# Changing a minibinder against bacterial TsaE, one mutant at a time

The target is the bacterial tRNA threonylcarbamoyladenosine biosynthesis protein TsaE.

Target sequence: MSELIVNLHTEKATNQFGKIISKLIKVGDIIFLSGEMGSGKTFLARSIITSLLKEEIEIPSPTFTIIQEYECKEFTIAHADLYRIKNKNELEALGIDEILEKGSILIEWPEKLKNIYENDTLEIKFLEIKDKKSLSLVNIKGWKKRIEILKSKKYG

Starting binder sequence: MLTRALRRAERVIAEAERRFDEAVARGEDLDEMARRVPRILHRALARALASIPDDDRPNRYAYLLANRRAMRLLRRLHRAVREQRRRRAR

In silico complex, binder last:
């Protein structure tokens, strides 16, 4: 299991990280965003989506709709918050399989989805170490080389 | 029994579907619809979800189905817009 710690002390650094991630995302990718409420999951997701869209549009939090899809030039990026999902029937109703055929998905509160899909998957764990925001990147599947690219970049 | 906001969201989705089908059949320019429809659907869905208590399982499930239906419409709209733009760019 590959693991990388990235220290992101500013919103600017987080936006730079989101921009780099956005260049690495491929059709079929799943990105898990795990961490406590208020840890910055939605902010990073918006940064990634904004970078992919290359337009300044309002990106509403999926907490208010559970799942939203955004049309990029060549594929769809979805953003889901599974905090309120109660069971497997509700999870299936989201239509994640359909999304992954032609796009990728960023998932907040991903616990109910772990080990369900064979897709390439990156997990980003939001941590607080000594009152500082840090991200732990975990290669679940297919992200080993892409994590090395992220390791070679500077954020800040 | 569906909430008032969820019933409204379903009507908004159905109207958007009908309008899209008509526009395609008539060969109308879809660019304005592609700008407006996502905003309209997102607002209706957010209001619908806000109207549903967490323990109201039937309405929660109905909401998720409505959201999925709306996302399928957006995919169809995006595909149609891309096809129109390709034809104009030749």
């Amino acid at each position: 299991m590959s693991e990388l710690i990235v220290n992101l002390h500013t919103e600017k650094a987080t936006n730079q990280f989101g921009k780099i991630i956005s260049k690495l995302i491929k059709v079929g990718d799943i990105i898990f965003l795990s961490g406590e409420m208020g840890s910055g999951k939605t902010f990073l997701a918006r940064s990634i989506i904004t970078s992919l869209l290359k337009e300044e549009i309002e990106i509403p939090s999926p907490t208010f709709t559970i799942i939203q899809e955004y049309e990029c030039k060549e594929f769809t990026i979805a953003h889901a918050d599974l905090y309120r999902i109660k069971n497997k029937n509700e999870l299936e109703a989201l239509g994640i399989d359909e999304i992954l055929e032609k796009g990728s998905i960023l998932i907040e509160w991903p616990e109910k989805l772990k080990n369900i899909y064979e897709n390439d998957t990156l997990e980003i764990k939001f941590l607080e170490i000594k009152d500082k925001k840090s991200l732990s990147l975990v290669n679940i599947k297919g992200w080993k080389k892409r994590i090395e690219i992220l390791k070679s970049k500077k954020y800040g | 029994m569906l909430t008032r906001a969820l019933r409204r969201a379903e009507r908004v989705i159905a109207e958007a579907e009908r309008r899209f089908d008509e526009a395609v059949a008539r060969g109308e320019d879809l660019d304005e619809m592609a700008r407006r429809v996502p905003r309209i659907l997102h607002r209706a869905l957010a209001r619908a979800l806000a109207s549903i208590p967490d323990d109201d399982r039937p309405n929660r499930y109905a909401y998720l189905l409505a959201n999925r239906r709306a996302m399928r419409l957006l995919r169809r709209l995006h595909r149609a817009v891309r096809e129109q733009r390709r034809r104009r760019a030749r």

Every structure and outcome described here is a computational prediction, and none has been measured.

## 1. Binder positions 61 and 68

The first mutant changes tyrosine 61 to histidine and arginine 68 to tyrosine, both in the binder's third helix. Tyr61 rests against the target's Asn89 and Ala93. Arg68 hydrogen-bonds to the backbone of target Glu92, touches Gly95 and forms a salt bridge with Glu98.

The modelled interface deteriorates sharply, and the binder cannot be placed reliably. Losing a positive charge beside acidic residues is a plausible cause, but the histidine may contribute. The starting design remains the running best.

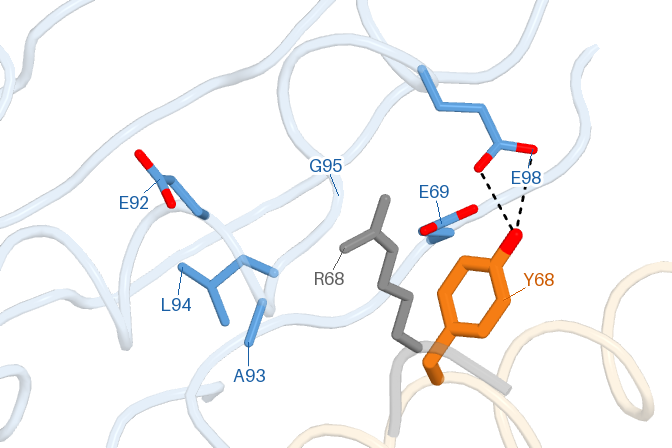
Arginine 68 to tyrosine near target Glu92, Gly95 and Glu98, with the old side chain gray, the new one orange and target residues blue. Only one of the repeated predictions is pictured each time, with dashes for its possible hydrogen bonds; a bond that most other predictions lack is treated as absent in the text.

## 2. Binder positions 64 and 82

This mutant changes leucine 64 to lysine and arginine 82 to serine. Leu64 sits among the target's Ile66, Ile85, Glu90 and Ala93, while Arg82, farther along the third helix, hydrogen-bonds to the backbone of target Lys73.

It ranks far lower and has no dependable pose. Lysine may be costly in such a greasy setting, and serine is probably too short to replace arginine.

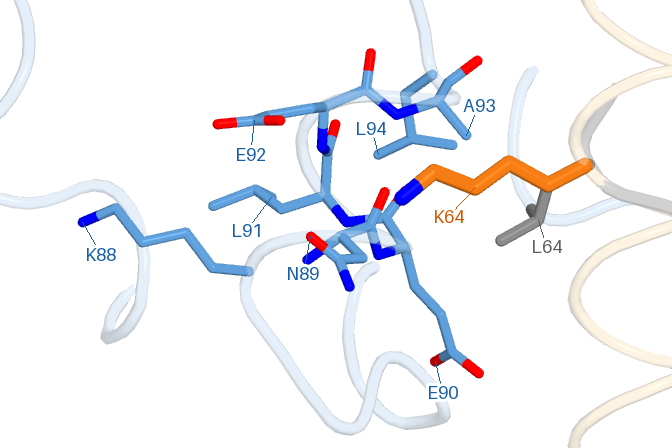
Leucine 64 to lysine near target Glu90 and Ala93, with the mutant laid onto the earlier design's pose.

## 3. Binder position 75

The change here is arginine 75 to leucine. From the third helix, Arg75 forms salt bridges with the target's Glu69 and Glu98.

The mutant ranks lower. Leucine lies against target Glu69, Glu71 and Thr76. Elsewhere, binder Arg79 pairs with target Glu71, and binder Tyr61 leaves target Asn89. The new contacts apparently cannot repay the loss of a charge between glutamates.

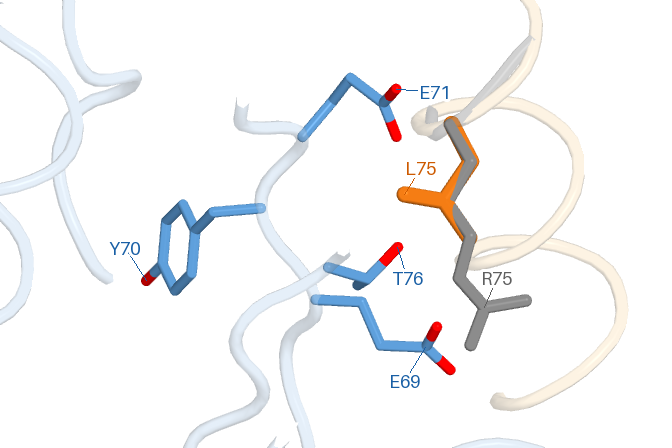
Arginine 75 to leucine near target Glu69, Glu71 and Thr76, with the old binder laid onto the new pose.

## 4. Binder positions 49 and 68

Next come leucine 49 to asparagine and arginine 68 to phenylalanine. Leu49, in the second helix, touches the target's Thr65 and Ile66, and Arg68 engages target Glu92, Gly95 and Glu98.

The modelled interface deteriorates greatly, leaving no trustworthy placement. Phenylalanine can supply neither arginine's hydrogen bond nor its salt bridge, though this pair cannot tell us what the asparagine does.

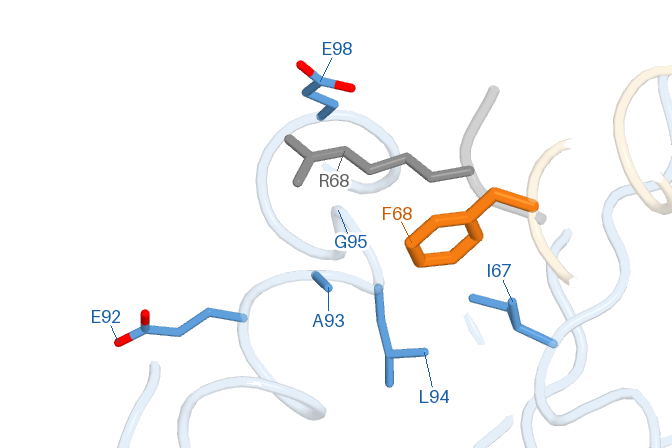
Arginine 68 to phenylalanine near target Glu92, Gly95 and Glu98.

## 5. Binder position 71

This mutant changes methionine 71 to leucine. Met71, in the third helix, leans on Glu69 in a strand of the target.

The modelled interface improves, and the mutant becomes the running best. Leucine keeps the same contact, while binder Arg60 no longer brings its like charge close to target Arg84. The local contacts do not explain the gain, although leucine's lower flexibility may help.

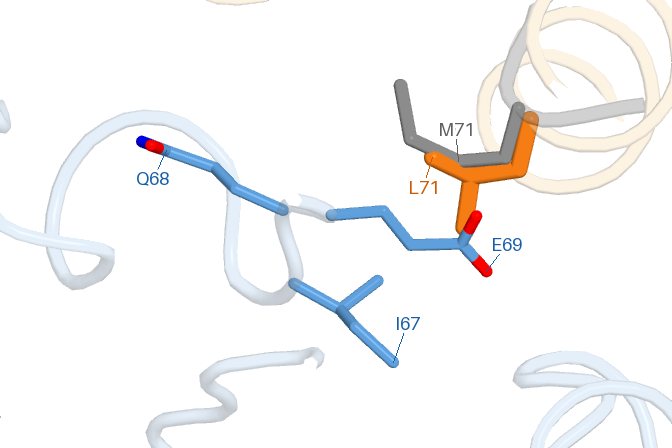
Methionine 71 to leucine beside target Ile67, Gln68 and Glu69.

## 6. Binder positions 45 and 72

With Leu71 carried forward, the changes are leucine 45 to isoleucine and arginine 72 to tyrosine. Leu45, in the second helix, only grazes the target's Phe64 and Thr65. Arg72, in the third, forms a salt bridge with target Glu98.

The result ranks far lower, with an uncertain pose. The missing charge could be responsible, as could isoleucine, whose branching near the backbone suits a helix less well.

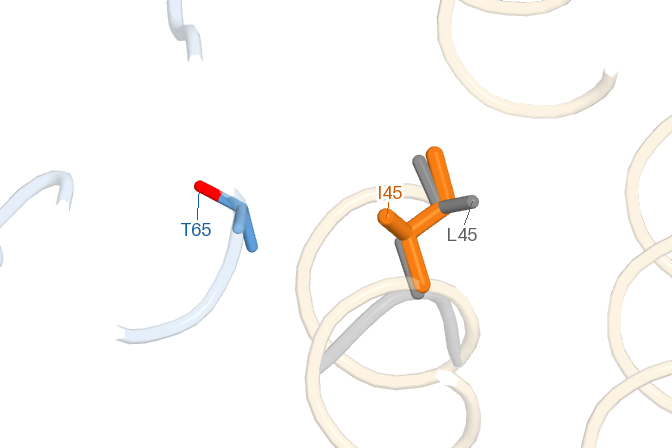
Leucine 45 to isoleucine near target Thr65, with the mutant laid onto the earlier design's pose.

## 7. Binder positions 63 and 72

This mutant combines tyrosine 63 to glutamate with arginine 72 to isoleucine. Tyr63, in the third helix, covers the target's Thr65 and Ile66 and hydrogen-bonds to the Thr65 backbone. Arg72 pairs with target Glu98.

The modelled interface deteriorates severely, and no reliable pose emerges. Glutamate lacks the ring and hydroxyl of tyrosine, and isoleucine cannot form a salt bridge, so either change could account for this.

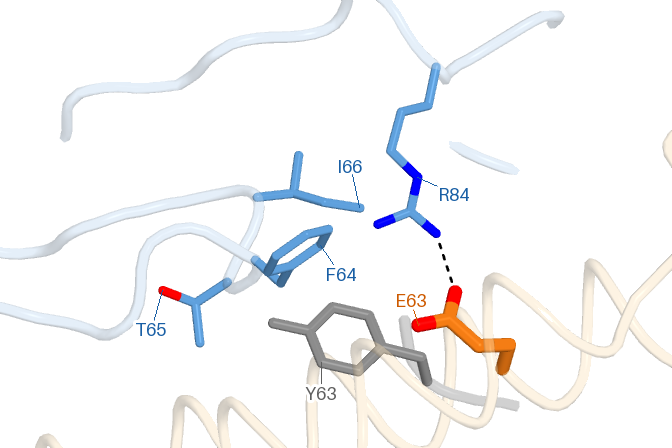
Tyrosine 63 to glutamate near target Thr65, Ile66 and Arg84.

## 8. Binder positions 46 and 67

Here we have alanine 46 to valine and asparagine 67 to leucine. Ala46, in the second helix, brushes the target's Phe64 and Thr65. Asn67, in the third, hydrogen-bonds to the backbone of target Ile67.

The mutant ranks higher, and both changes enter the running best. Binder Leu67 now rests against target Ile67, valine still makes only light contact, and binder Leu64 loses target Ile66. Nonpolar contact may serve better here than the hydrogen bond, but neither change is tested alone.

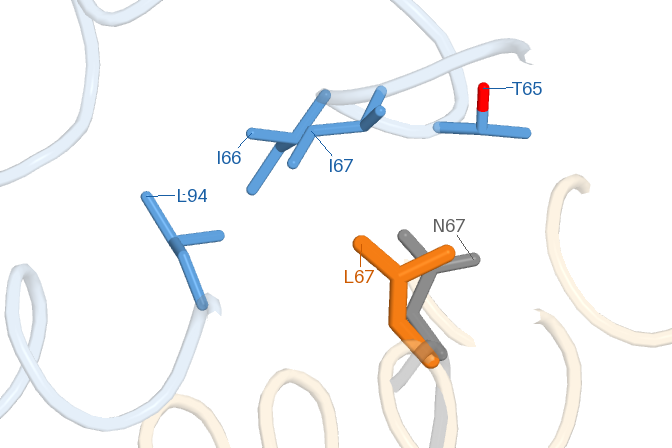
Asparagine 67 to leucine near target Ile66, Ile67 and Leu94.

## 9. Binder positions 46 and 63

This mutant changes valine 46 to alanine and tyrosine 63 to phenylalanine. Val46 skims the target's Phe64 and Thr65, while Tyr63 lies on target Thr65 and Ile66 and bonds to the Thr65 backbone.

It ranks much lower. Alanine makes no consistent contact, and phenylalanine only brushes target Ile66, which binder Leu49 also leaves. Binder Asp54 gains a backbone hydrogen bond with target Lys86. The tyrosine hydroxyl may hold the ring in place, though the loss of valine could matter too.

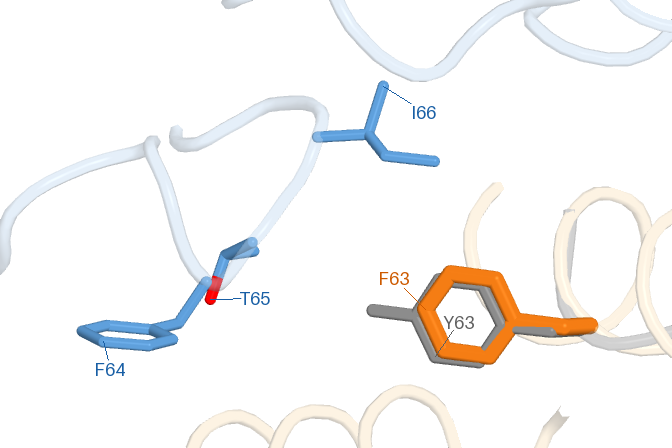
Tyrosine 63 to phenylalanine beside target Phe64, Thr65 and Ile66.

## 10. Binder positions 68 and 82

The changes are arginine 68 to glutamine and arginine 82 to proline. Arg68 contacts the target's Glu92, Gly95 and Glu98, and in the running best Arg82 forms a salt bridge with target Glu71.

The modelled interface deteriorates markedly, with no credible placement. Glutamine is polar but uncharged, and proline both removes a charge and tends to break helices. Either could be at fault.

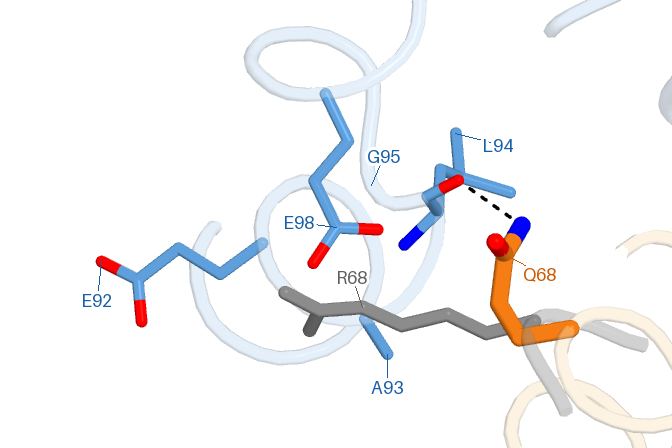
Arginine 68 to glutamine near target Glu92, Gly95 and Glu98.

## 11. Binder position 54

This mutant changes aspartate 54 to tyrosine. Asp54 lies in the loop between the second and third helices and forms a salt bridge with the target's Arg84.

It ranks lower than the running best. The ring settles against target Tyr83, Arg84 and Lys86, but the salt bridge is gone. This basic patch seems to prefer an opposite charge to broader contact.

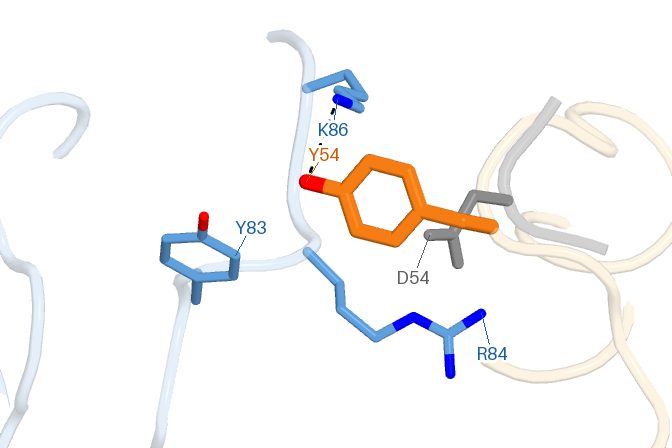
Aspartate 54 to tyrosine near target Tyr83, Arg84 and Lys86.

## 12. Binder positions 63 and 71

Now tyrosine 63 to phenylalanine is paired with leucine 71 to isoleucine. Tyr63 touches the target's Thr65 and Ile66 and bonds to the Thr65 backbone. Leu71 lies against target Ile67 and Glu69.

The mutant ranks far lower and finds no convincing pose. A second decline with phenylalanine adds suspicion that the hydroxyl matters, although isoleucine's different branching may also hurt.

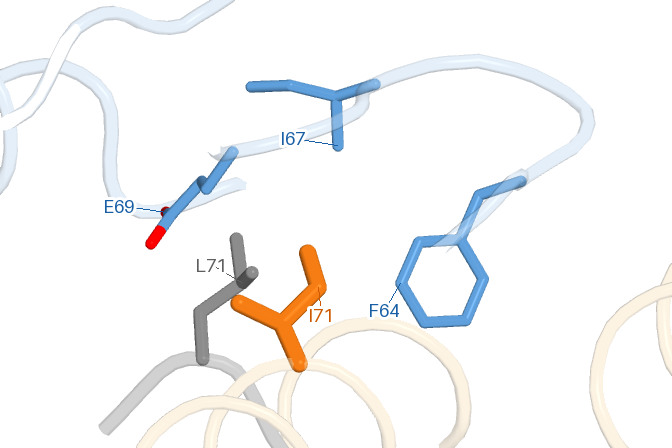
Leucine 71 to isoleucine near target Phe64, Ile67 and Glu69.

## 13. Binder positions 45 and 71

This mutant changes leucine 45 to isoleucine and leucine 71 to methionine. Leu45 lies at the fringe of the target's Phe64 and Thr65, and Leu71 touches target Ile67 and Glu69.

The modelled interface deteriorates substantially. Methionine keeps leucine's partners, but isoleucine has no lasting contact. Binder Leu65, Arg68 and Arg75 gain contact with target Ala93, Leu94 and Glu69, respectively. Meanwhile, binder Leu49 loses target Ile66 and Arg84, and binder Tyr63 no longer rests on target Thr65. Methionine already ranked below leucine, and isoleucine may add to the cost by shifting the second helix.

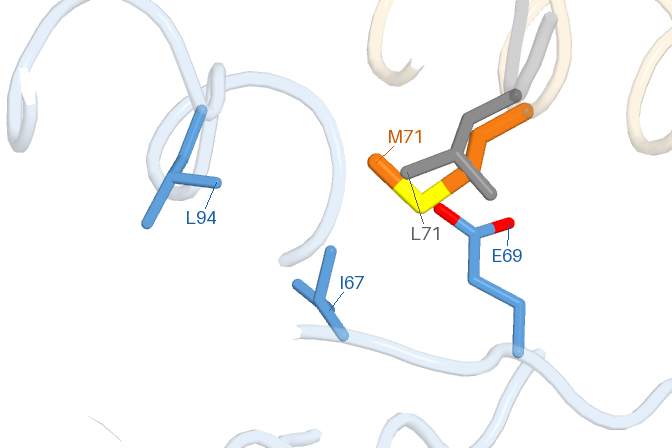
Leucine 71 to methionine near target Ile67, Glu69 and Leu94.

## 14. Binder positions 52 and 54

Both changes fall in the binder's loop: isoleucine 52 to valine and aspartate 54 to leucine. Ile52 grazes the target's Arg84, with which Asp54 forms a salt bridge.

The mutant ranks much lower. Valine's backbone hydrogen-bonds to target Arg84, and leucine merely leans on that residue. Binder His42 gains a hydrogen bond to target Thr63, but binder Arg60 loses its bond to the Arg84 backbone and binder Tyr61 leaves target Asn89. As with tyrosine at 54, the missing negative charge is a likely contributor.

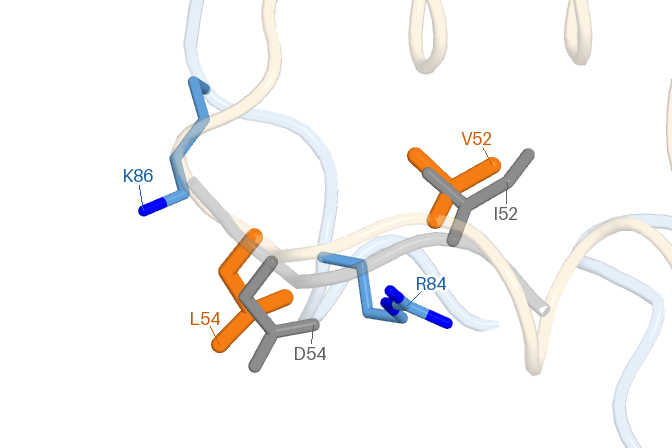
Aspartate 54 to leucine and isoleucine 52 to valine near target Arg84 and Lys86.

## 15. Binder positions 60 and 75

The changes here are arginine 60 to lysine and arginine 75 to glutamine. Arg60, early in the third helix, bonds to the backbone of target Arg84, touches Lys86 and pairs with Glu90. Arg75 bridges the target's Glu69 and Glu98.

The modelled interface deteriorates heavily. Lysine keeps the backbone bond and salt bridge, whereas glutamine offers only a hydrogen bond to target Glu69. Binder His78 also loses a hydrogen bond to target Glu71. Together with the leucine result at 75, this points toward the lost charge there, without clearing lysine.

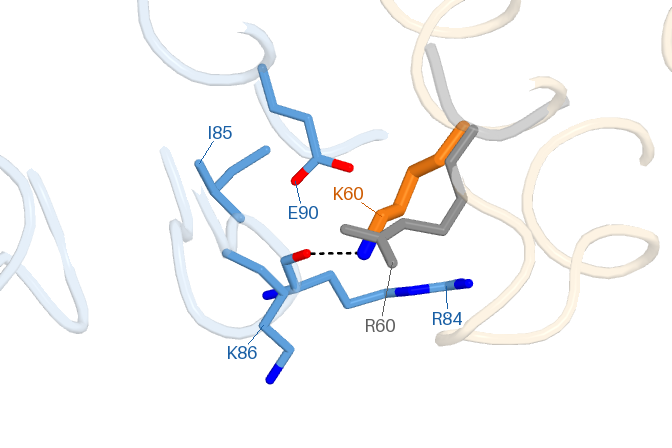
Arginine 60 to lysine near target Arg84, Lys86 and Glu90.

## 16. Binder positions 65 and 71

This mutant changes leucine 65 to tyrosine and leucine 71 to phenylalanine, both in the third helix. Leu65 just reaches the target's Ala93, and Leu71 rests on target Ile67 and Glu69.

It ranks far lower. Tyrosine meets target Ala93 more fully, and phenylalanine adds target Gln68. Binder Tyr61 and Arg79 gain target Glu90 and Glu71, respectively. However, binder Leu64 leaves target Ile85, binder His78 loses its bond to Glu71, and binder Arg60 approaches the like charge of target Arg84. The larger rings may nudge the helix out of position.

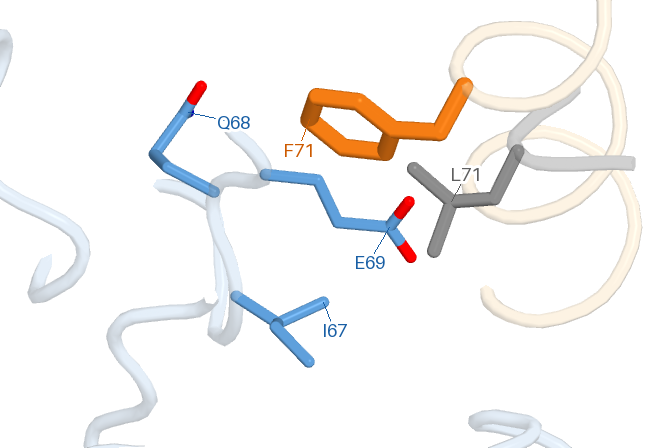
Leucine 71 to phenylalanine beside target Ile67, Gln68 and Glu69.

## 17. Binder positions 49 and 60

This mutant combines leucine 49 to asparagine with arginine 60 to leucine. Leu49 touches the target's Phe64, Thr65, Ile66 and Arg84. Arg60 engages target Lys86, Glu90 and the Arg84 backbone.

The modelled interface improves, and both changes are kept. Asparagine hydrogen-bonds to the backbone of target Phe64 and, through both its side chain and backbone, to target Arg84. Leucine only skims target Ile66, Arg84 and Glu90. Binder Arg57 takes over the bond to the Arg84 backbone and the contact with Lys86, despite their like charges, while binder His78 loses its bond to target Glu71.

The new hydrogen bonds and this handover may explain the gain, though the changes cannot be credited separately. Asparagine also appeared in mutant 4, which suggests that losing Arg68 was the larger problem there.

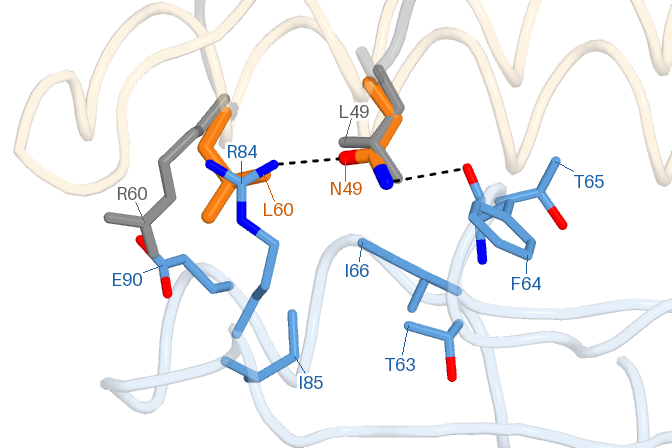
Leucine 49 to asparagine and arginine 60 to leucine near target Phe64, Ile66, Arg84 and Glu90.

## The final design

The best design overall is mutant 17, carrying Val46, Asn49, Leu60, Leu67 and Leu71. It ranks far higher than the start, and its interface is predicted with confidence.

Final binder sequence: MLTRALRRAERVIAEAERRFDEAVARGEDLDEMARRVPRILHRALVRANASIPDDDRPNLYAYLLALRRALRLLRRLHRAVREQRRRRAR

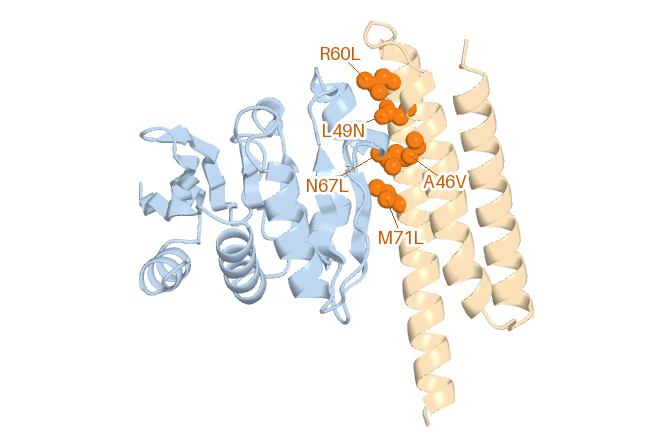
The final complex, with the target pale blue, the binder pale orange and side chains that differ from the start as orange spheres.

## What TsaE wants from a binder

The predictions favor a helix that presents arginines to the target's glutamates. Binder Arg75 pairs with target Glu69 and Glu98, and it has the most direct support. Binder Arg68 and Arg72 also meet Glu98, while Arg82 meets target Glu71. Every mutant replacing one of these three ranks far lower, though always with a second change.

Beside those charges, the predictions favor moderately sized nonpolar side chains. Binder Leu64 sits against target Ile85 and Ala93, binder Leu67 and Leu71 against target Ile67, and binder Val46 against target Phe64 and Thr65. Binder position 63 appears to suit tyrosine, which offers both a ring and a hydrogen bond to target Thr65.

Around target Arg84 and Lys86, the favored arrangement is a negative charge at binder position 54, with Asn49 and Leu60 adopted together and Arg57 reaching target Glu90.

The predictions argue against trading the salt bridges at 54 and 75 for uncharged contact. With less certainty, they also argue against a charge at 64, losing the hydroxyl at 63, isoleucine at 45, and aromatic rings at 65 and 71 together.